The target was a bacterial ASCH domain-containing protein.

Target sequence: MKHKTLSIVHPNGTRIANGEKIIEVRRWLPPADLTGDLLIVENKNFLFNEGETDIGIPVAIVKIKSVRPFEEKDIPAACATRWEPGYYSWELTEVRKLNSTQEVLAARGIYELDLDL

Starting minibinder sequence: QTPLEYLQKMAAYFEENEDDSIETGRLLDVLGNYEEHYGAETWSPEAKALADELRGRFEEALRRADQ

A model of the two together, with the target as the first chain:
């Protein structure tokens, strides 16, 4: 089954899966065609450049409820420590924690994985 | 990819994002995790020196952002 996927460096994927982090903060908007489930993959190594990959673990499936400018009041819900202008808060909802140990591709941006969950 | 190559990418990323304290904070955490999980004690002298330099630069940038 094909999954729209976002990779997040440890431990913030786990924080989403456990309900601690309910806002994802990015400098970019999700693609307009991302209207359903978003698979969260957690990986170890930050990906600096386009085309770089890592190995990750599927940790959660979420939906994006809304997207709005990041505000200082969002810091606790985002599990963040700092604020800067020019970021967006992706409010997450319908979070389903996964118990998979399956190793999968982690990549930059929003990409597709074909896997059984 | 060697540790030196990874750290060189990190340095370039920092320079592209130098005014962003969120990115700098992330890089400091990423550097520490990488040192811990990839055996920094075994790295070349050049890689160790670059890691120390980057840590100093990240910490200074964060101090400036907090003022």
């Amino acid at each position: 089954m094909k999954h729209k996927t976002l990779s997040i460096v440890h431990p913030n994927g786990t924080r989403i899966a456990n309900g601690e982090k309910i806002i994802e903060v990015r400098r970019w908007l999700p693609p307009a065609d991302l209207t359903g489930d978003l698979l969260i993959v957690e990986n170890k190594n930050f990906l600096f450049n386009e085309g770089e990959t890592d190995i990750g673990i599927p940790v959660a499936i979420v939906k994006i409820k809304s997207v709005r400018p990041f505000e200082e009041k969002d810091i606790p819900a985002a599990c963040a420590t700092r604020w800067e202008p020019g970021y967006y808060s992706w409010e997450l909802t319908e979070v389903r924690k996964l118990n998979s140990t399956q190793e999968v591709l982690a990549a930059r941006g929003i990409y597709e994985l074909d896997l059984d969950l | 990819q060697t540790p030196l190559e990874y750290l060189q990418k990190m340095a370039a990323y920092f320079e592209e994002n130098e005014d962003d304290s969120i990115e700098t904070g992330r890089l400091l955490d990423v550097l520490g995790n990488y040192e811990e999980h990839y055996g920094a004690e075994t790295w070349s002298p050049e890689a160790k020196a670059l890691a120390d330099e980057l840590r100093g630069r990240f910490e200074e940038a964060l101090r400036r952002a907090d003022q």

All structures and binding outcomes below were predicted by computation, not measured.

## Mutant 1

Binder Tyr6 went to Met and Leu62 to Tyr. Tyr6, in helix 1, had touched target Phe48 and hydrogen-bonded to the Phe46 backbone; Leu62, in helix 3, had rested against target Arg82. Carrying both mutations, the binder was predicted to bind worse than the start, which remained the working design.

Met6 met target Asn45 and Phe48 without the hydrogen bond, and Tyr62 bonded to target Glu84. The binder shifted, perhaps to accommodate the larger Tyr62, and its Asp20 lost a salt bridge to target Arg27.

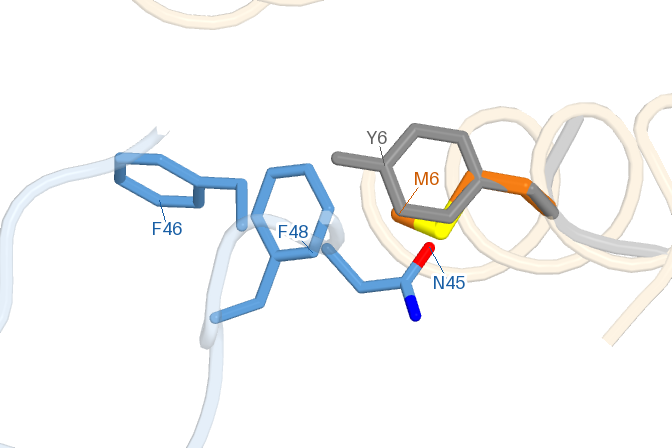
Tyr6 to Met by target Asn45, Phe46 and Phe48, with the old side chain (gray) overlaid on the new pose, the new one orange and target residues blue. Here and below, any dashes link polar atoms that lie close in one sampled model; a bond that most other predictions lack is treated as absent in the text.

## Mutant 2

Binder Arg26, in helix 2 against target Phe46, went to Pro, and Leu62, beside target Arg82, to Val. With these mutations, predicted affinity fell sharply. The binder could not be placed reliably, leaving no contacts to interpret, though proline may have disrupted helix 2.

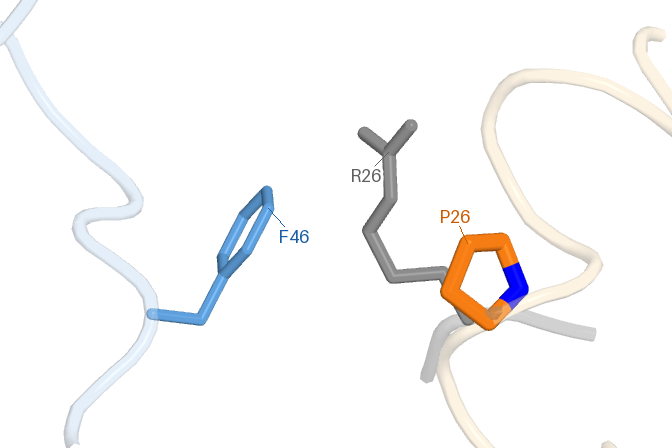
Arg26 to Pro near target Phe46, superimposed on the earlier pose.

## Mutant 3

Binder Arg26 went to Leu and Leu62 to Trp, again changing the neighbors of target Phe46 and Arg82. Of the two, working design and mutant, the better predicted binder was by far the working design.

Both positions kept their partners, but the binder moved and lost the salt bridge to target Arg27, as in mutant 1. A bulky ring at position 62 was a plausible shared cause, although neither mutant isolated it.

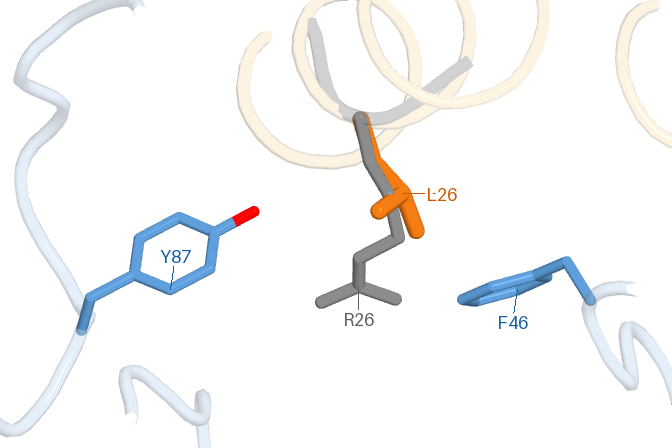
Arg26 to Leu near target Phe46 and Tyr87, with the old binder overlaid on the new pose.

## Mutant 4

Binder Glu16, a helix 1 residue with no lasting target contact, went to Arg. Carrying Arg16, the binder was predicted to bind better, and it became the working design. Arg16 hydrogen-bonded to target Asn49 and the Phe48 backbone, probably because arginine offered reach and donor groups that glutamate lacked.

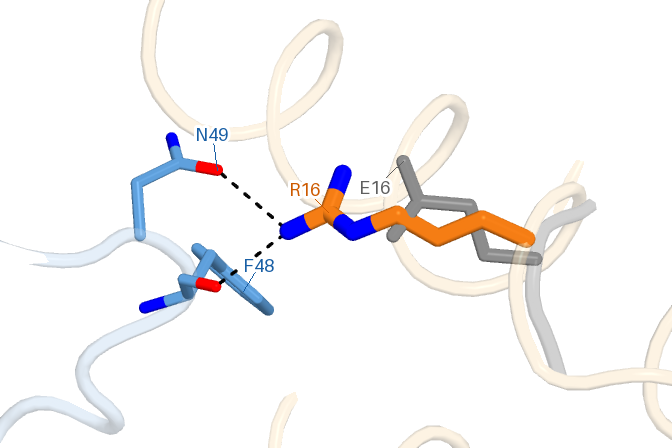
Glu16 to Arg beside target Phe48 and Asn49.

## Mutant 5

Binder Tyr6 went to Val and Tyr38 to Ser. Tyr6 had engaged target Phe46 and Phe48, while Tyr38, in helix 2, had hydrogen-bonded to target Asn45. With both mutations, modelled affinity stayed about level, and neither was kept. Val6 only grazed Phe48 and Ser38 had no regular partner, suggesting that both tyrosine hydrogen bonds were dispensable.

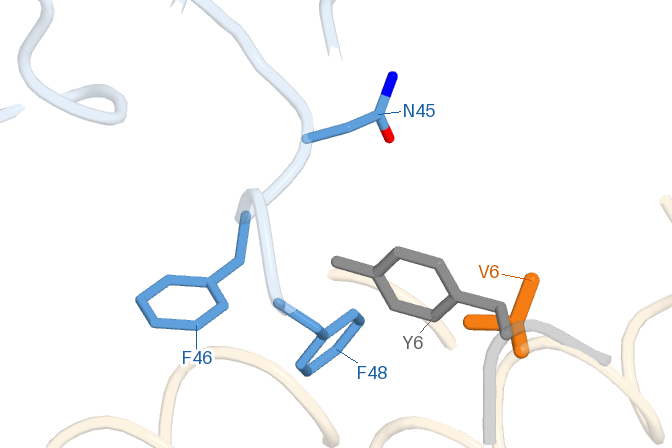
Tyr6 to Val by target Asn45, Phe46 and Phe48.

## Mutant 6

Binder Arg26, against target Phe46, went to Gln, and Gly39, a loop residue without a stable target partner, to Asp. Between working design and mutant, the better predicted binder was the mutant, so both mutations were carried forward.

Gln26 still touched Phe46 and Asp39 found no partner, so the contacts did not explain the gain.

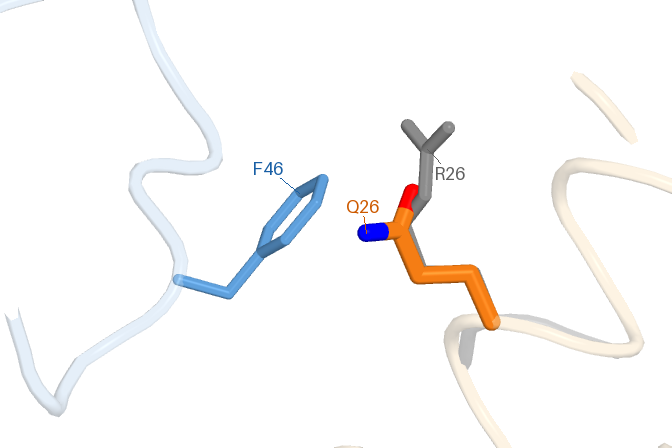
Arg26 to Gln next to target Phe46.

## Mutant 7

Binder Gln26, lying against target Phe46, went to Asn. Carrying Asn26, the binder was expected to bind like the working design, which kept Gln26. The shorter amide scarcely reached Phe46, so this contact probably contributed little.

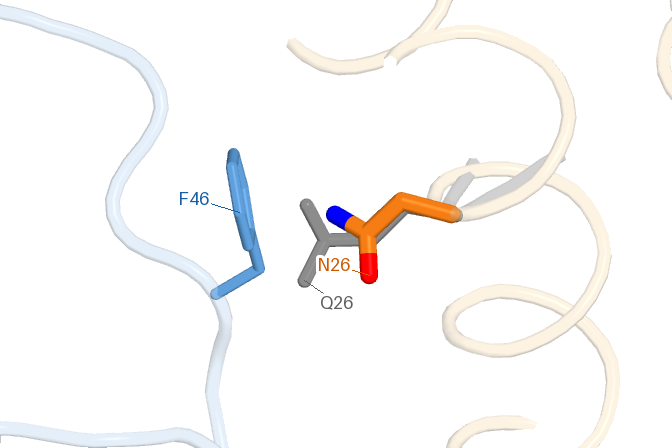
Gln26 to Asn next to target Phe46.

## Mutant 8

In binder helix 2, Ile22 went to Phe and His37 to Leu. Ile22 had sat among target Phe70, Arg82, Trp83, Glu84 and Tyr87; His37 had just brushed target His10 and Lys44. With these mutations, predicted affinity rose, and the mutant became the working design.

Phe22 lay against target Val25, Phe70 and Tyr87, and Leu37 settled onto His10 and Lys44, while binder Gln26 left target Phe46. Closer nonpolar packing at either site could have accounted for the gain.

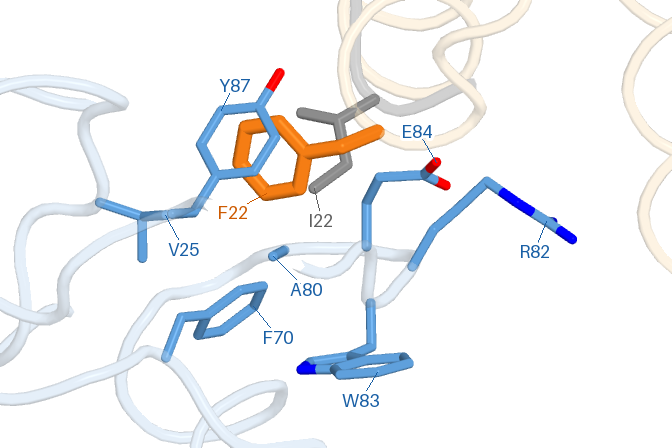
Ile22 to Phe among target Val25, Phe70, Arg82, Trp83 and Tyr87.

## Mutant 9

Binder Ser21, hydrogen-bonded to target Glu84 through side chain and backbone, went to Pro. Phe22, against target Val25, Phe70 and Tyr87, went to Leu. Of working design and mutant, neither was clearly the better predicted binder, and the working design stood.

Pro21 touched target Arg82 and Glu84 without hydrogen bonds; Leu22 touched both too, keeping Phe70 and Tyr87 but losing Val25. Proline was probably tolerated because it sat at the start of helix 2.

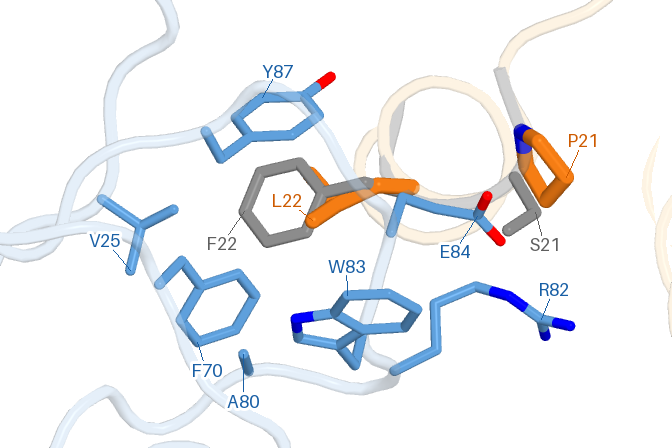
Phe22 to Leu and Ser21 to Pro near target Phe70, Arg82, Glu84 and Tyr87.

## Mutant 10

Binder Ser21, the partner of target Glu84, and Phe22, on the patch around target Phe70, both went to Tyr. Carrying the pair, the binder was modelled to bind like the working design, and neither was adopted. Tyr21 leaned on Glu84, while Tyr22 kept the phenylalanine's contacts and added Glu84. Packing may have offset the lost hydrogen bonds.

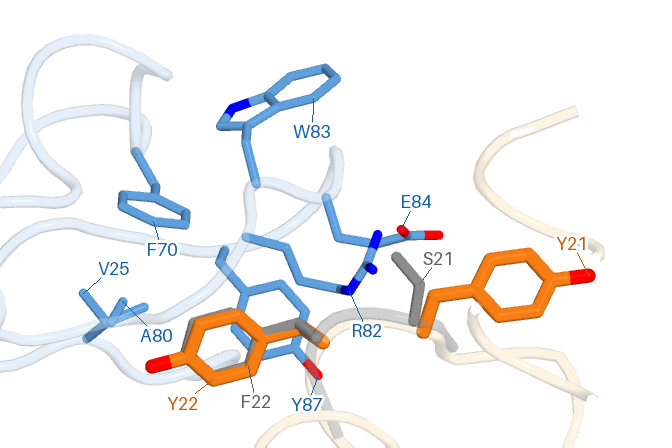
Phe22 to Tyr and Ser21 to Tyr near target Val25, Phe70, Glu84 and Tyr87.

## Mutant 11

Binder Asp20 went to Leu and Phe22 to Lys. From its loop, Asp20 had paired with target Arg27 and hydrogen-bonded to Tyr87, close to the like-charged Glu84; Phe22 had covered target Val25, Phe70 and Tyr87. With both mutations, computed affinity hardly moved, and the working design was retained.

Leu20 touched Arg27 and Glu84, so relief of repulsion may have balanced the lost bonds. Lys22 held the same patch, presumably through its methylene groups, and added target Arg82 and Glu84.

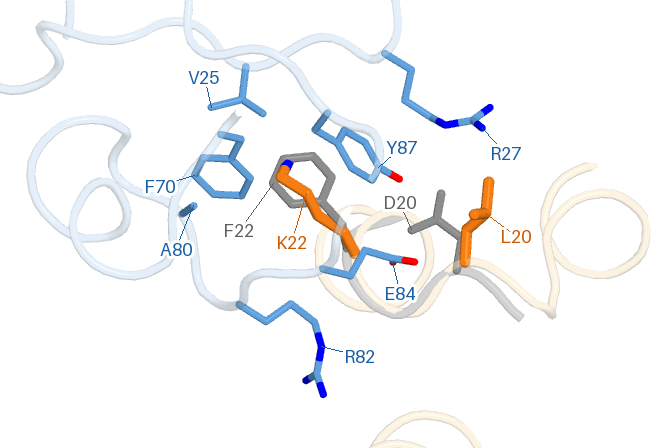
Phe22 to Lys and Asp20 to Leu near target Val25, Arg27, Phe70, Glu84 and Tyr87.

## Mutant 12

Binder Leu62, against target Arg82, went to Asn. Of the two designs, neither was predicted to bind appreciably better, so Leu62 stayed. Asn62 added hydrogen bonds to Arg82, but binder Ser21 lost one to target Glu84, possibly an even trade.

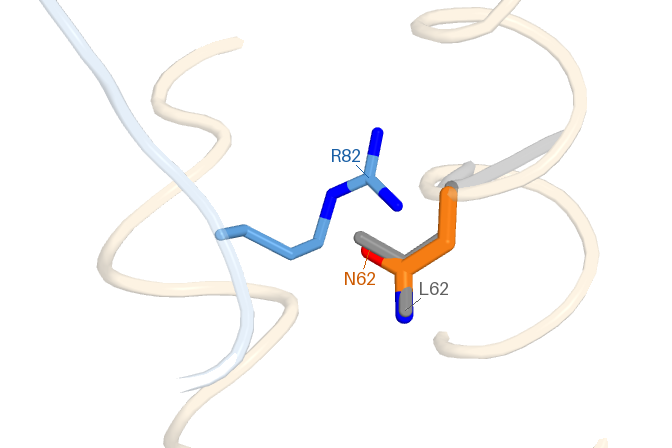
Leu62 to Asn beside target Arg82.

## Mutant 13

Binder Met10, in helix 1 against target Phe48, went to Arg, and Asp20, bonded to target Arg27 and Tyr87, to Pro. Carrying these mutations, the binder was predicted to bind far worse than the working design.

No dependable model of the complex emerged. Arg10 may have put charge into a nonpolar contact, or Pro20 may have distorted the loop.

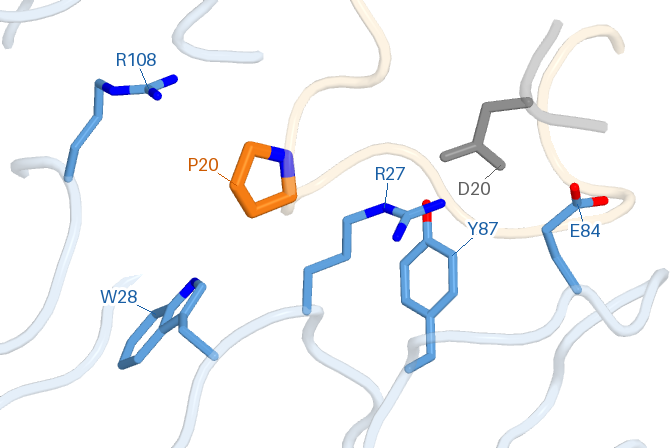
Asp20 to Pro near target Arg27, Glu84 and Tyr87, superimposed on the earlier pose.

## Mutant 14

Binder Asp66, salt-bridged from helix 3 to target Arg82, went to Ser. With Ser66, predicted affinity stayed about where it was, and Asp66 was kept. Serine made no persistent contact, suggesting that the bridge was worth little or that binder Gln26 compensated by returning to target Phe46.

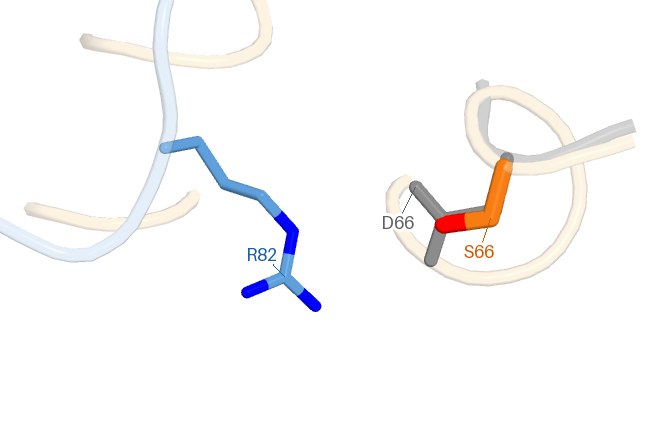
Asp66 to Ser beside target Arg82.

## Mutant 15

Binder Arg16, bonded to target Phe48 and Asn49, went back to Glu. Asn33, in helix 2 and skimming target His10 and Pro11, went to Met. Between working design and mutant, the prediction favored neither, and nothing was carried forward.

Glu16 lost the hydrogen bonds, while Met33 lay more fully against His10 and Pro11. Since Arg16 alone had helped earlier, methionine's packing may have made up for its removal.

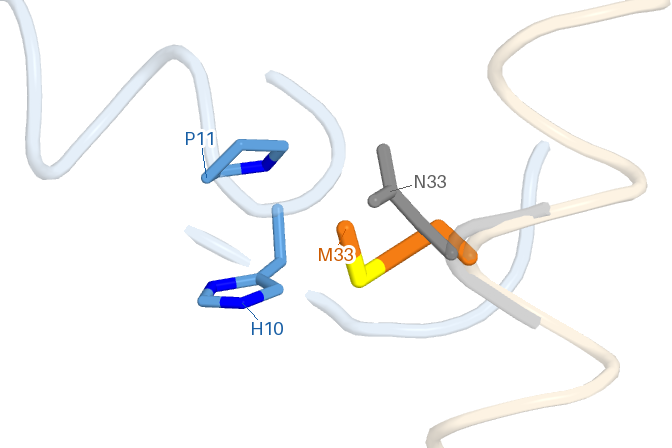
Asn33 to Met by target His10 and Pro11.

## Mutant 16

Binder Leu62, resting on target Arg82, went to Ala. Carrying Ala62, the binder was expected to bind like the working design, which stayed unchanged. A backbone hydrogen bond linked Ala62 to Arg82, and binder Ser21 traded a bond to target Glu84 for bonds to Arg82 and the Trp83 backbone. Leucine's bulk appeared unnecessary.

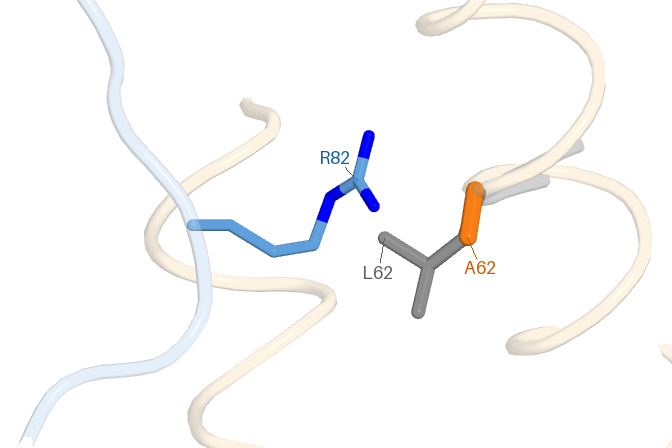
Leu62 to Ala beside target Arg82.

## Final design

The best design was mutant 8, predicted to bind far better than the start. It carried Glu16 to Arg, Ile22 to Phe, Arg26 to Gln, His37 to Leu and Gly39 to Asp.

Final sequence: QTPLEYLQKMAAYFERNEDDSFETGQLLDVLGNYEELYDAETWSPEAKALADELRGRFEEALRRADQ

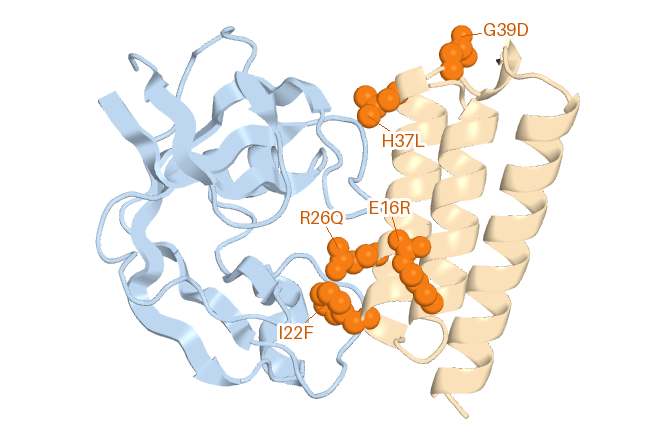
The final complex, with the target pale blue, the binder pale orange and side chains that differ from the start as orange spheres.

## What the predictions favored

Around target Phe46 and Phe48, the predictions favored a nonpolar binder face of Tyr6, Met10, Tyr13 and Val30, edged by Lys9 pairing with target Glu52. A long hydrogen-bond donor at binder position 16, arginine, gave the only gain traced to a single mutation.

Target Val25, Phe70 and Tyr87 suited a ring or hydrocarbon stretch at binder position 22, and target His10 and Lys44 suited leucine at 37. Binder Phe22 and Leu37 helped as a pair, as did Gln26 and Asp39. The polar contacts of binder Asp20, Ser21, Tyr38 and Asp66 appeared replaceable, and position 62 accepted smaller or polar residues.

The predictions disfavored designs with a large aromatic at binder position 62, proline at 20 or 26, leucine at 26 or arginine at 10, although each was seen only alongside another mutation.